# Minibinder variants against an IrrE N-terminal-like domain-containing protein

The target was an IrrE N-terminal-like domain-containing protein.

Target sequence: MGFRRGFKTEANSRAQEVRWELGLGALDRLDPWVLAEHLLIEVWPLSVLQDTAPSVTHLLEVEPQVFSGVTVFRGHKRVIVHNDSHTPPRQNSDVAHEEAHALLFHPPTPAIDDRGCRHWDQDLEDEASWLGAVLLVTEDAALEIARERRWRTVEDAATHFGVSVEMINFRLNMTGARRRVERGRQRWGRG

Starting binder: MREGESVVFRASFGRPSRQNPEAVRKRRRIRDFVDRLDARGDDSEDALAALIGLVIDRIAALLA

Computed backbone of the complex, before any changes:
């Protein structure tokens, strides 16, 4: 992933600020619905719209994999709509992704704009995916997971943080947590 | 806030398996719908749900 300079540091700082505001430590589970309330964002499950829009049943039952979530603006209101047919860990990641757009002050972008905004939108989507993951699994959490003390397996960590094993592995890989923990063990006493 | 900013949406997709651009060409623009709601001053929750429904239908067409 190619990010603007300083973004990963900014993302870590932003996630720390969010956790401080919520009264959470770095190893605590972050509930995206609690964060949404803190940000004054409404969260609507896609299923409440089944009678309103013909496509909703299709996205819930036929091709759930193609739609994760969207943020809709009306005046000052921001509403996250997420696919509630997904597993609870996936729903947490989907909502956190949309909240990351808010925390990064990403502007609304019309989906039908045919100008060159498509590449710029992808950069913003990449940023939101990164910050969303950092919000749910902090760098300190990744290091502690790699120590295999508080959580013996990645499955135990996934349950604690309310995310998928794939998300845990993504965070471990991107932080280099396993390698960093191993190097700390090896420093001691090898001559 | 900027004047002239009407309600727009930000799409955030999972990884789509296919897109069907032909279905998109005939859809009414969501901006036109928002402009009509704003002209009527309709801020009700039903109007919001209708707006969101239109956005979802448009997104589904883009993903098809």
């Amino acid at each position: 992933m190619g990010f603007r300079r300083g973004f990963k540091t900014e993302a870590n700082s932003r996630a720390q600020e969010v956790r401080w505001e919520l009264g959470l430590g770095a190893l605590d589970r972050l509930d995206p619905w609690v964060l949404a309330e803190h940000l004054l964002i409404e969260v609507w499950p896609l299923s409440v719209l089944q009678d309103t829009a013909p496509s909703v049943t299709h996205l819930l039952e036929v091709e759930p994999q193609v739609f994760s979530g969207v943020t809709v603006f009306r005046g000052h209101k921001r509403v996250i709509v997420h696919n509630d047919s997904h597993t609870p860990p996936r729903q947490n990641s989907d909502v956190a992704h949309e909240e990351a757009h808010a925390l990064l002050f990403h502007p609304p972008t019309p989906a039908i704009d045919d100008r060159g905004c498509r590449h710029w939108d992808q950069d913003l989507e990449d940023e939101a995916s990164w910050l969303g993951a950092v919000l749910l699994v902090t760098e300190d959490a990744a290091l502690e997971i790699a120590r295999e003390r508080r959580w013996r397996t990645v499955e135990d960590a996934a349950t604690h943080f309310g995310v998928s094993v794939e998300m845990i592995n993504f965070r471990l890989n991107m932080t280099g947590a396993r390698r960093r923990v191993e190097r700390g063990r090896q420093r001691w006493g090898r001559g | 806030m900027r004047e002239g900013e009407s309600v727009v949406f930000r799409a955030s997709f999972g990884r789509p398996s296919r897109q069907n651009p032909e279905a998109v060409r005939k859809r009414r623009r969501i901006r036109d719908f928002v402009d009509r709601l704003d002209a009527r001053g309709d801020d009700s929750e039903d109007a919001l749900a209708a707006l969101i429904g239109l956005v979802i239908d448009r997104i589904a067409a883009l993903l098809a």

Every structure and every shift in binding described here was computed from modelled complexes, and none was measured.

1. D57->Y + I59->M, both in the binder's second helix, was predicted to diminish binding sharply. D57 had hydrogen-bonded to the side chain and backbone of target S55, while I59 lay against target F67 and V70. The variant could not be placed reliably. Losing the short polar anchor is a plausible cause, but the two changes cannot be separated.

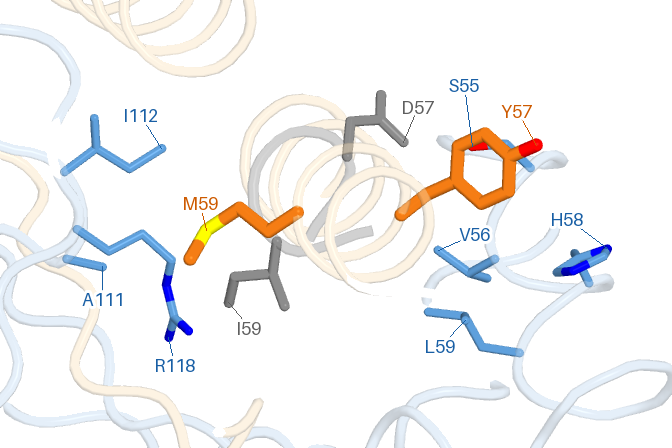
D57->Y + I59->M, with old side chains in gray, new ones in orange and target residues, including S55, V56 and I112, in blue. The close-ups each come from a single predicted structure, whose polar contacts are dashed; only those that persist from model to model count as bonds in the text.

2. V55->I, in the same helix, left predicted binding about level, and the start remained the incumbent. Either side chain rested on target V72, so the extra carbon apparently fitted without adding anything useful.

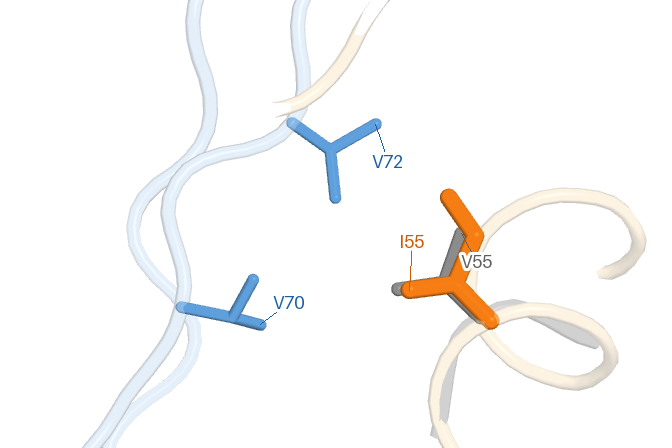
V55->I with target V70 and V72.

3. With I52->E, modelled binding was greatly diminished. From the second helix, I52 had reached into a hydrophobic patch formed by target W44, L49, V72, V79 and V81. No dependable complex emerged with glutamate, probably because burying a charge among those side chains is costly.

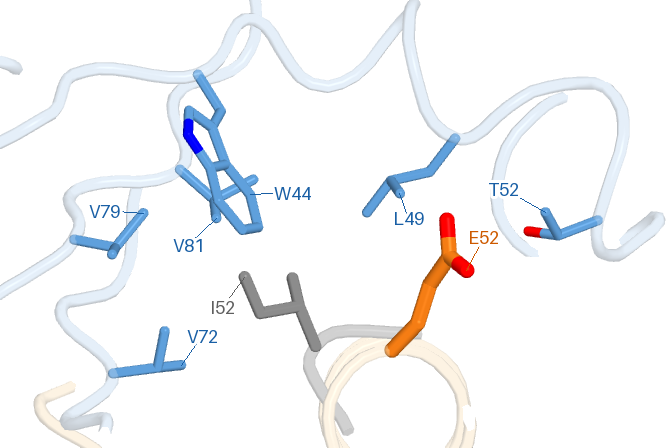
I52->E with target W44, L49, V72, V79 and V81.

4. F9->A, in the binder's strand, was predicted to diminish binding. The ring had lain against target V72 and A111, and without it the binder's position became uncertain. A methyl group presumably covered too little of that nonpolar surface.

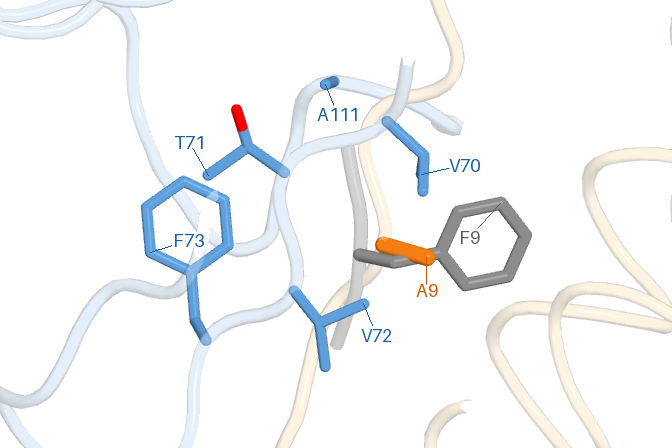
F9->A with target V70, V72, F73 and A111.

5. G53->T + D57->Y diminished predicted binding severely. G53, in the second helix, had only grazed target T52 and A53, and D57 had held target S55. The variant had no well-defined placement. Its sharing D57->Y with variant 1 casts suspicion on the tyrosine, although that change was never tried alone.

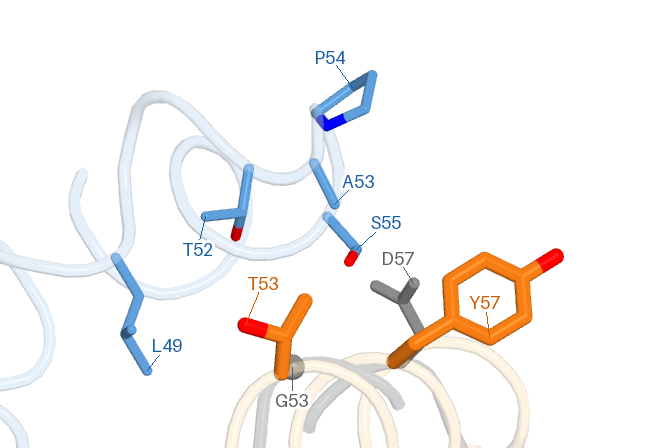
G53->T + D57->Y with target T52, A53, P54 and S55.

6. G53->V + I56->W was also expected to diminish binding greatly, leaving the start as the incumbent. I56 had nestled against target L46 and F67. Both changes added bulk to the helix face that met the target, which suggests crowding, but the modelled complex was too uncertain to show it.

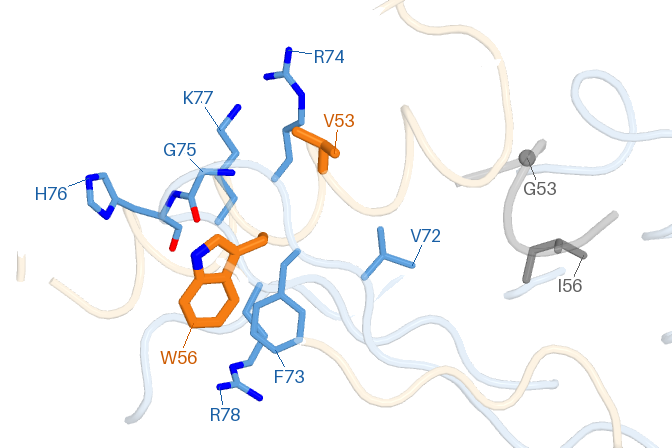
G53->V + I56->W laid onto the earlier design's pose, with target V72 through R78.

7. F13->T, at the end of the strand, was predicted to boost binding, and this variant became the incumbent. The phenylalanine had merely brushed target G69, and threonine found no lasting partner. The binder shifted, and its D57 stopped leaning on target A53. Removing a large, little-used ring may have let it settle better, though no new contact accounts for the gain.

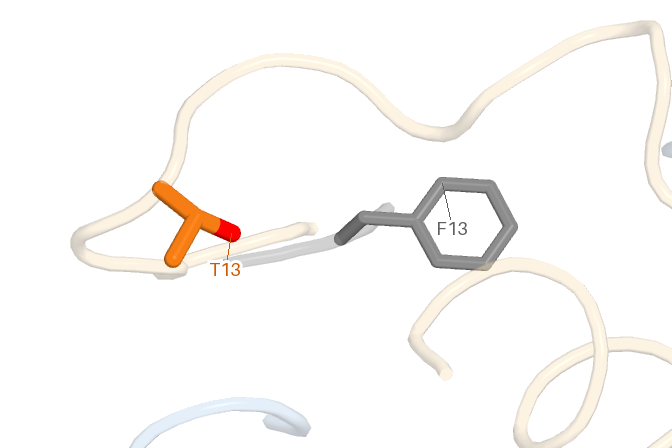
F13->T, with the old binder laid onto the new pose and no target residue near enough to draw.

8. V34->A, in the first helix, made no appreciable difference to predicted binding and was not kept at this point. Both residues sat at the very edge of contact with target R74. Elsewhere, binder D43 lost its salt bridge to that arginine and binder V55 drew away from target V72, at no evident net cost.

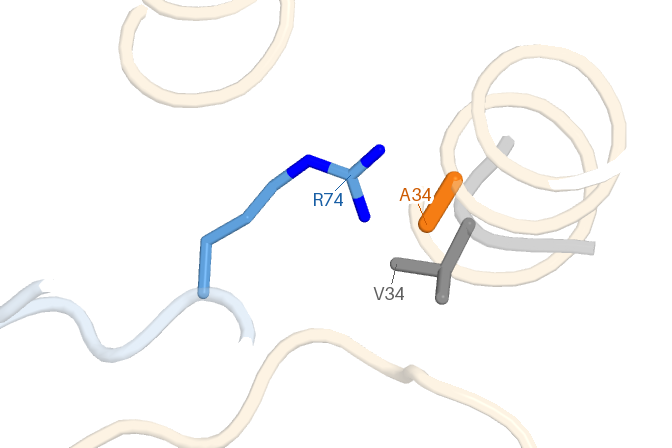
V34->A with target R74.

9. S17->L, in the loop after the strand, gave a large boost to predicted binding and was carried forward. Neither residue held a steady contact with the target, but the binder moved again. Its R10 gained a salt bridge to target E125, A11 met target V70, and S12 formed a backbone hydrogen bond with target S68, while the bridge from D43 to target R74 was lost. The benefit thus seems indirect, arising from a better-seated strand.

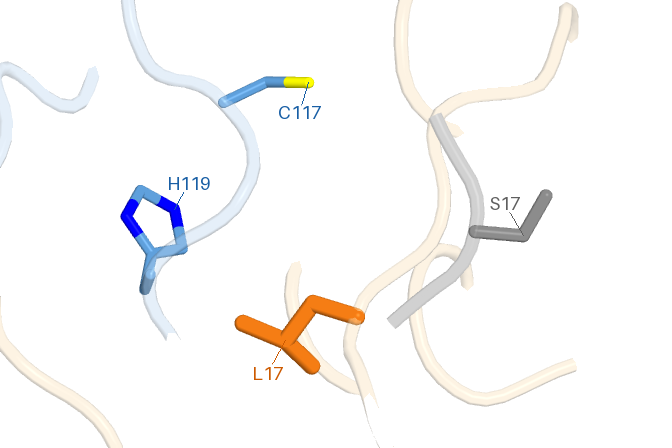
S17->L, with the old binder laid onto the new pose and target C117 and H119 drawn.

10. A11->V + I52->Y left computed binding essentially unchanged, so the incumbent stayed. In the strand, valine kept alanine's contact with target V70 and added target F67. Tyrosine covered target W44, V72 and V79, as isoleucine had, and extended to L49 and V81. Set beside variant 3, this suggests that the patch accepts a large aromatic far more readily than a charge, although the extra packing brought no net gain.

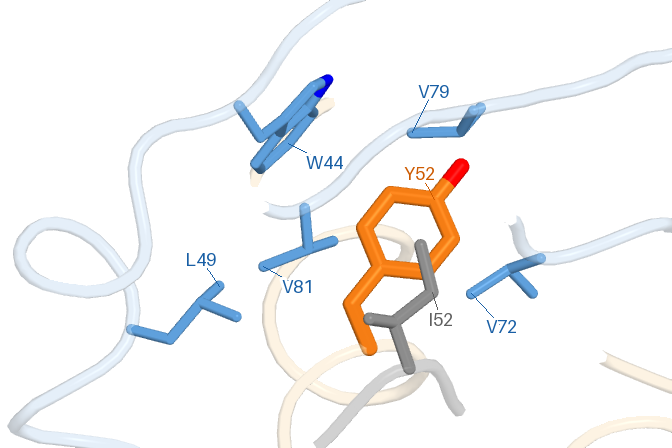
The I52->Y change with target W44, L49, V72, V79 and V81.

11. V8->G + V34->A was predicted to boost binding, and both changes entered the incumbent. Glycine preserved the strand's backbone hydrogen bond to target F73 but gave up valine's packing against F73 and P108. A34 still only skimmed target R74, while binder Q19 newly engaged target I112 through packing and a hydrogen bond. The earlier neutrality of V34->A points toward position 8, but that test used a different incumbent, so the credit is uncertain.

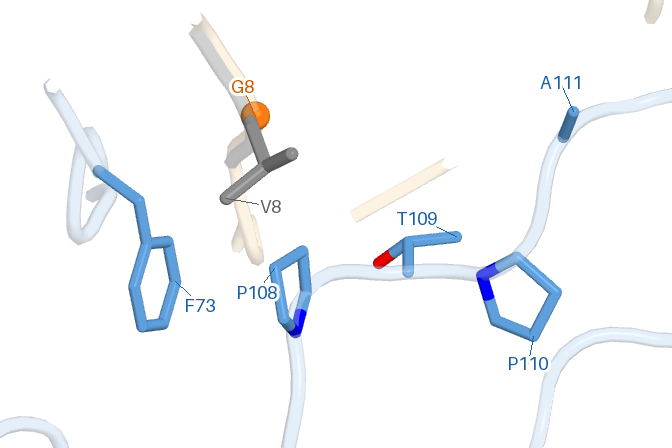
The V8->G change with target F73, P108 and T109.

12. R10->Y, in the middle of the strand, diminished modelled binding. Tyrosine retained the backbone pairing with target T71 and the contacts with H101 and P107, and spread onto target F73, H106 and P108. It could not replace arginine's salt bridge to target E125, however, and binder A11 and S12 lost contacts with target V70 and H97, respectively. Charge appeared to be worth more here than added surface.

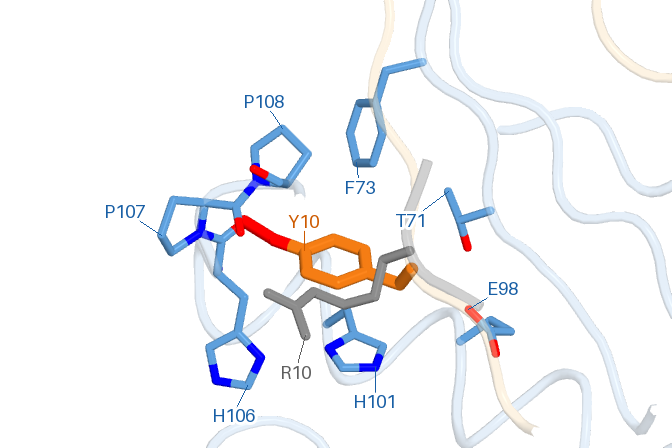
R10->Y with target T71, F73, H101, H106, P107 and P108.

13. After Q19->N, in the loop, predicted binding was much the same, and glutamine was retained. The shorter amide still packed against target I112 and hydrogen-bonded to its backbone, and the residue added contacts with target D113. The bridge from binder R10 to target E125 disappeared, perhaps offsetting those additions.

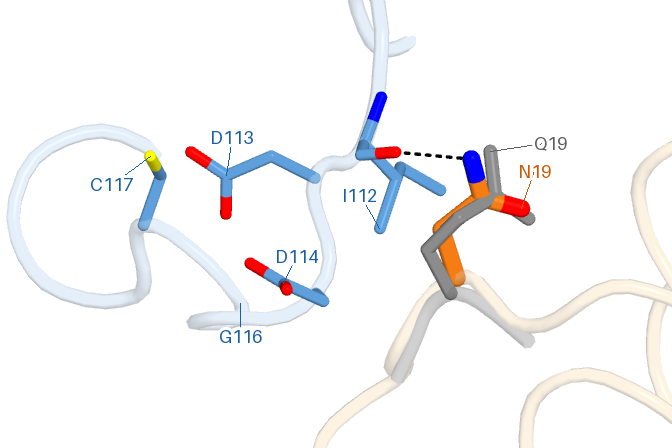
Q19->N with target I112, D113 and D114.

14. R10->M was predicted to diminish binding. Like tyrosine, methionine kept the backbone bond to target T71 and lay across F73, H101, H106, P107 and P108, with no charge to offer target E125. Binder Q19 also let go of target I112. That two quite different neutral side chains fell short supports a preference for arginine, though variant 13 suggests that the salt bridge is not the whole explanation.

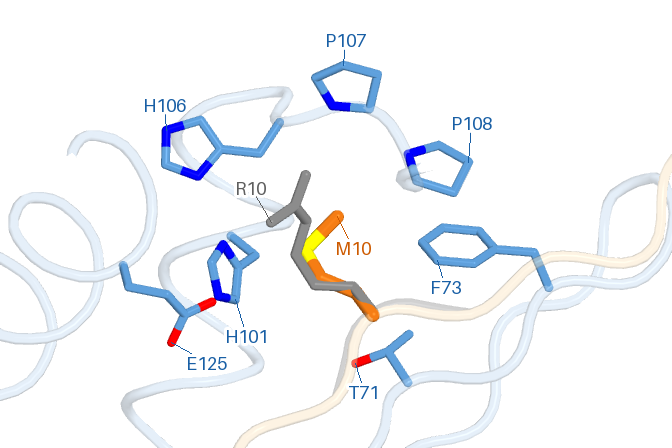
R10->M with target T71, F73, H101, H106 and E125.

15. G8->S had little effect on expected binding, and the incumbent kept its glycine. Serine maintained the backbone bond to target F73 and restored contact with target P108. Touching that proline therefore seemed harmless, and glycine's special flexibility unnecessary.

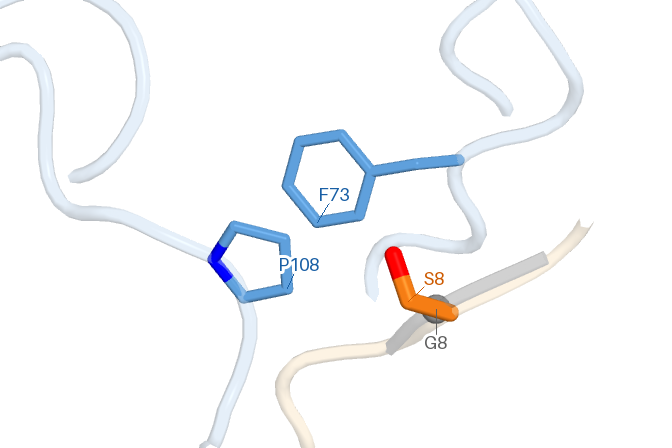
G8->S with target F73 and P108.

16. R18->K, in the loop, neither boosted nor diminished predicted binding noticeably and was not adopted. Arginine had rested on target C117, whereas lysine only glanced off target R118, and binder Q19 lost its hydrogen bond to target I112. These loop contacts apparently contributed little individually.

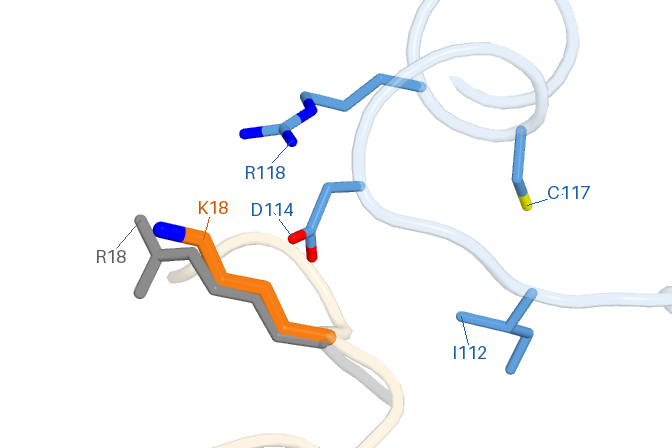
R18->K with target I112, D114, C117 and R118.

The best design overall was variant 11, which carried V8->G + F13->T + S17->L + V34->A. It gave a confidently modelled interface and was predicted to bind far better than the start.

Final binder: MREGESVGFRASTGRPLRQNPEAVRKRRRIRDFADRLDARGDDSEDALAALIGLVIDRIAALLA

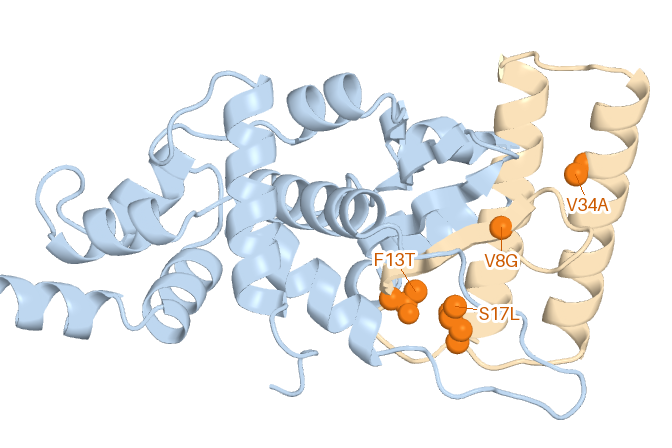
The whole final complex, with the target in pale blue, the binder in pale orange and side chains that differ from the start as orange spheres.

Against this target, the predictions favored a binder strand, positions 8 to 12, whose backbone paired with target F73, T71, G69 and S68. Along it they favored glycine or serine at 8, phenylalanine over alanine at 9, and arginine at 10 within reach of target E125. Binder S12, never varied, hydrogen-bonded to target H97 and E98. Just beyond, threonine at 13 and leucine at 17 were preferred, apparently for how the binder sat as a whole.

The second helix supplied the other main surface. There the predictions favored a large, mostly nonpolar residue at 52 for the patch around target W44. On evidence from paired changes only, they also favored keeping glycine at 53, isoleucines at 56 and 59 against target F67, and aspartate at 57 for target S55. They argued against a negative charge at 52, bulky pairs of replacements among 53, 56, 57 and 59, removing the ring at 9, and trading the arginine at 10 for more packing.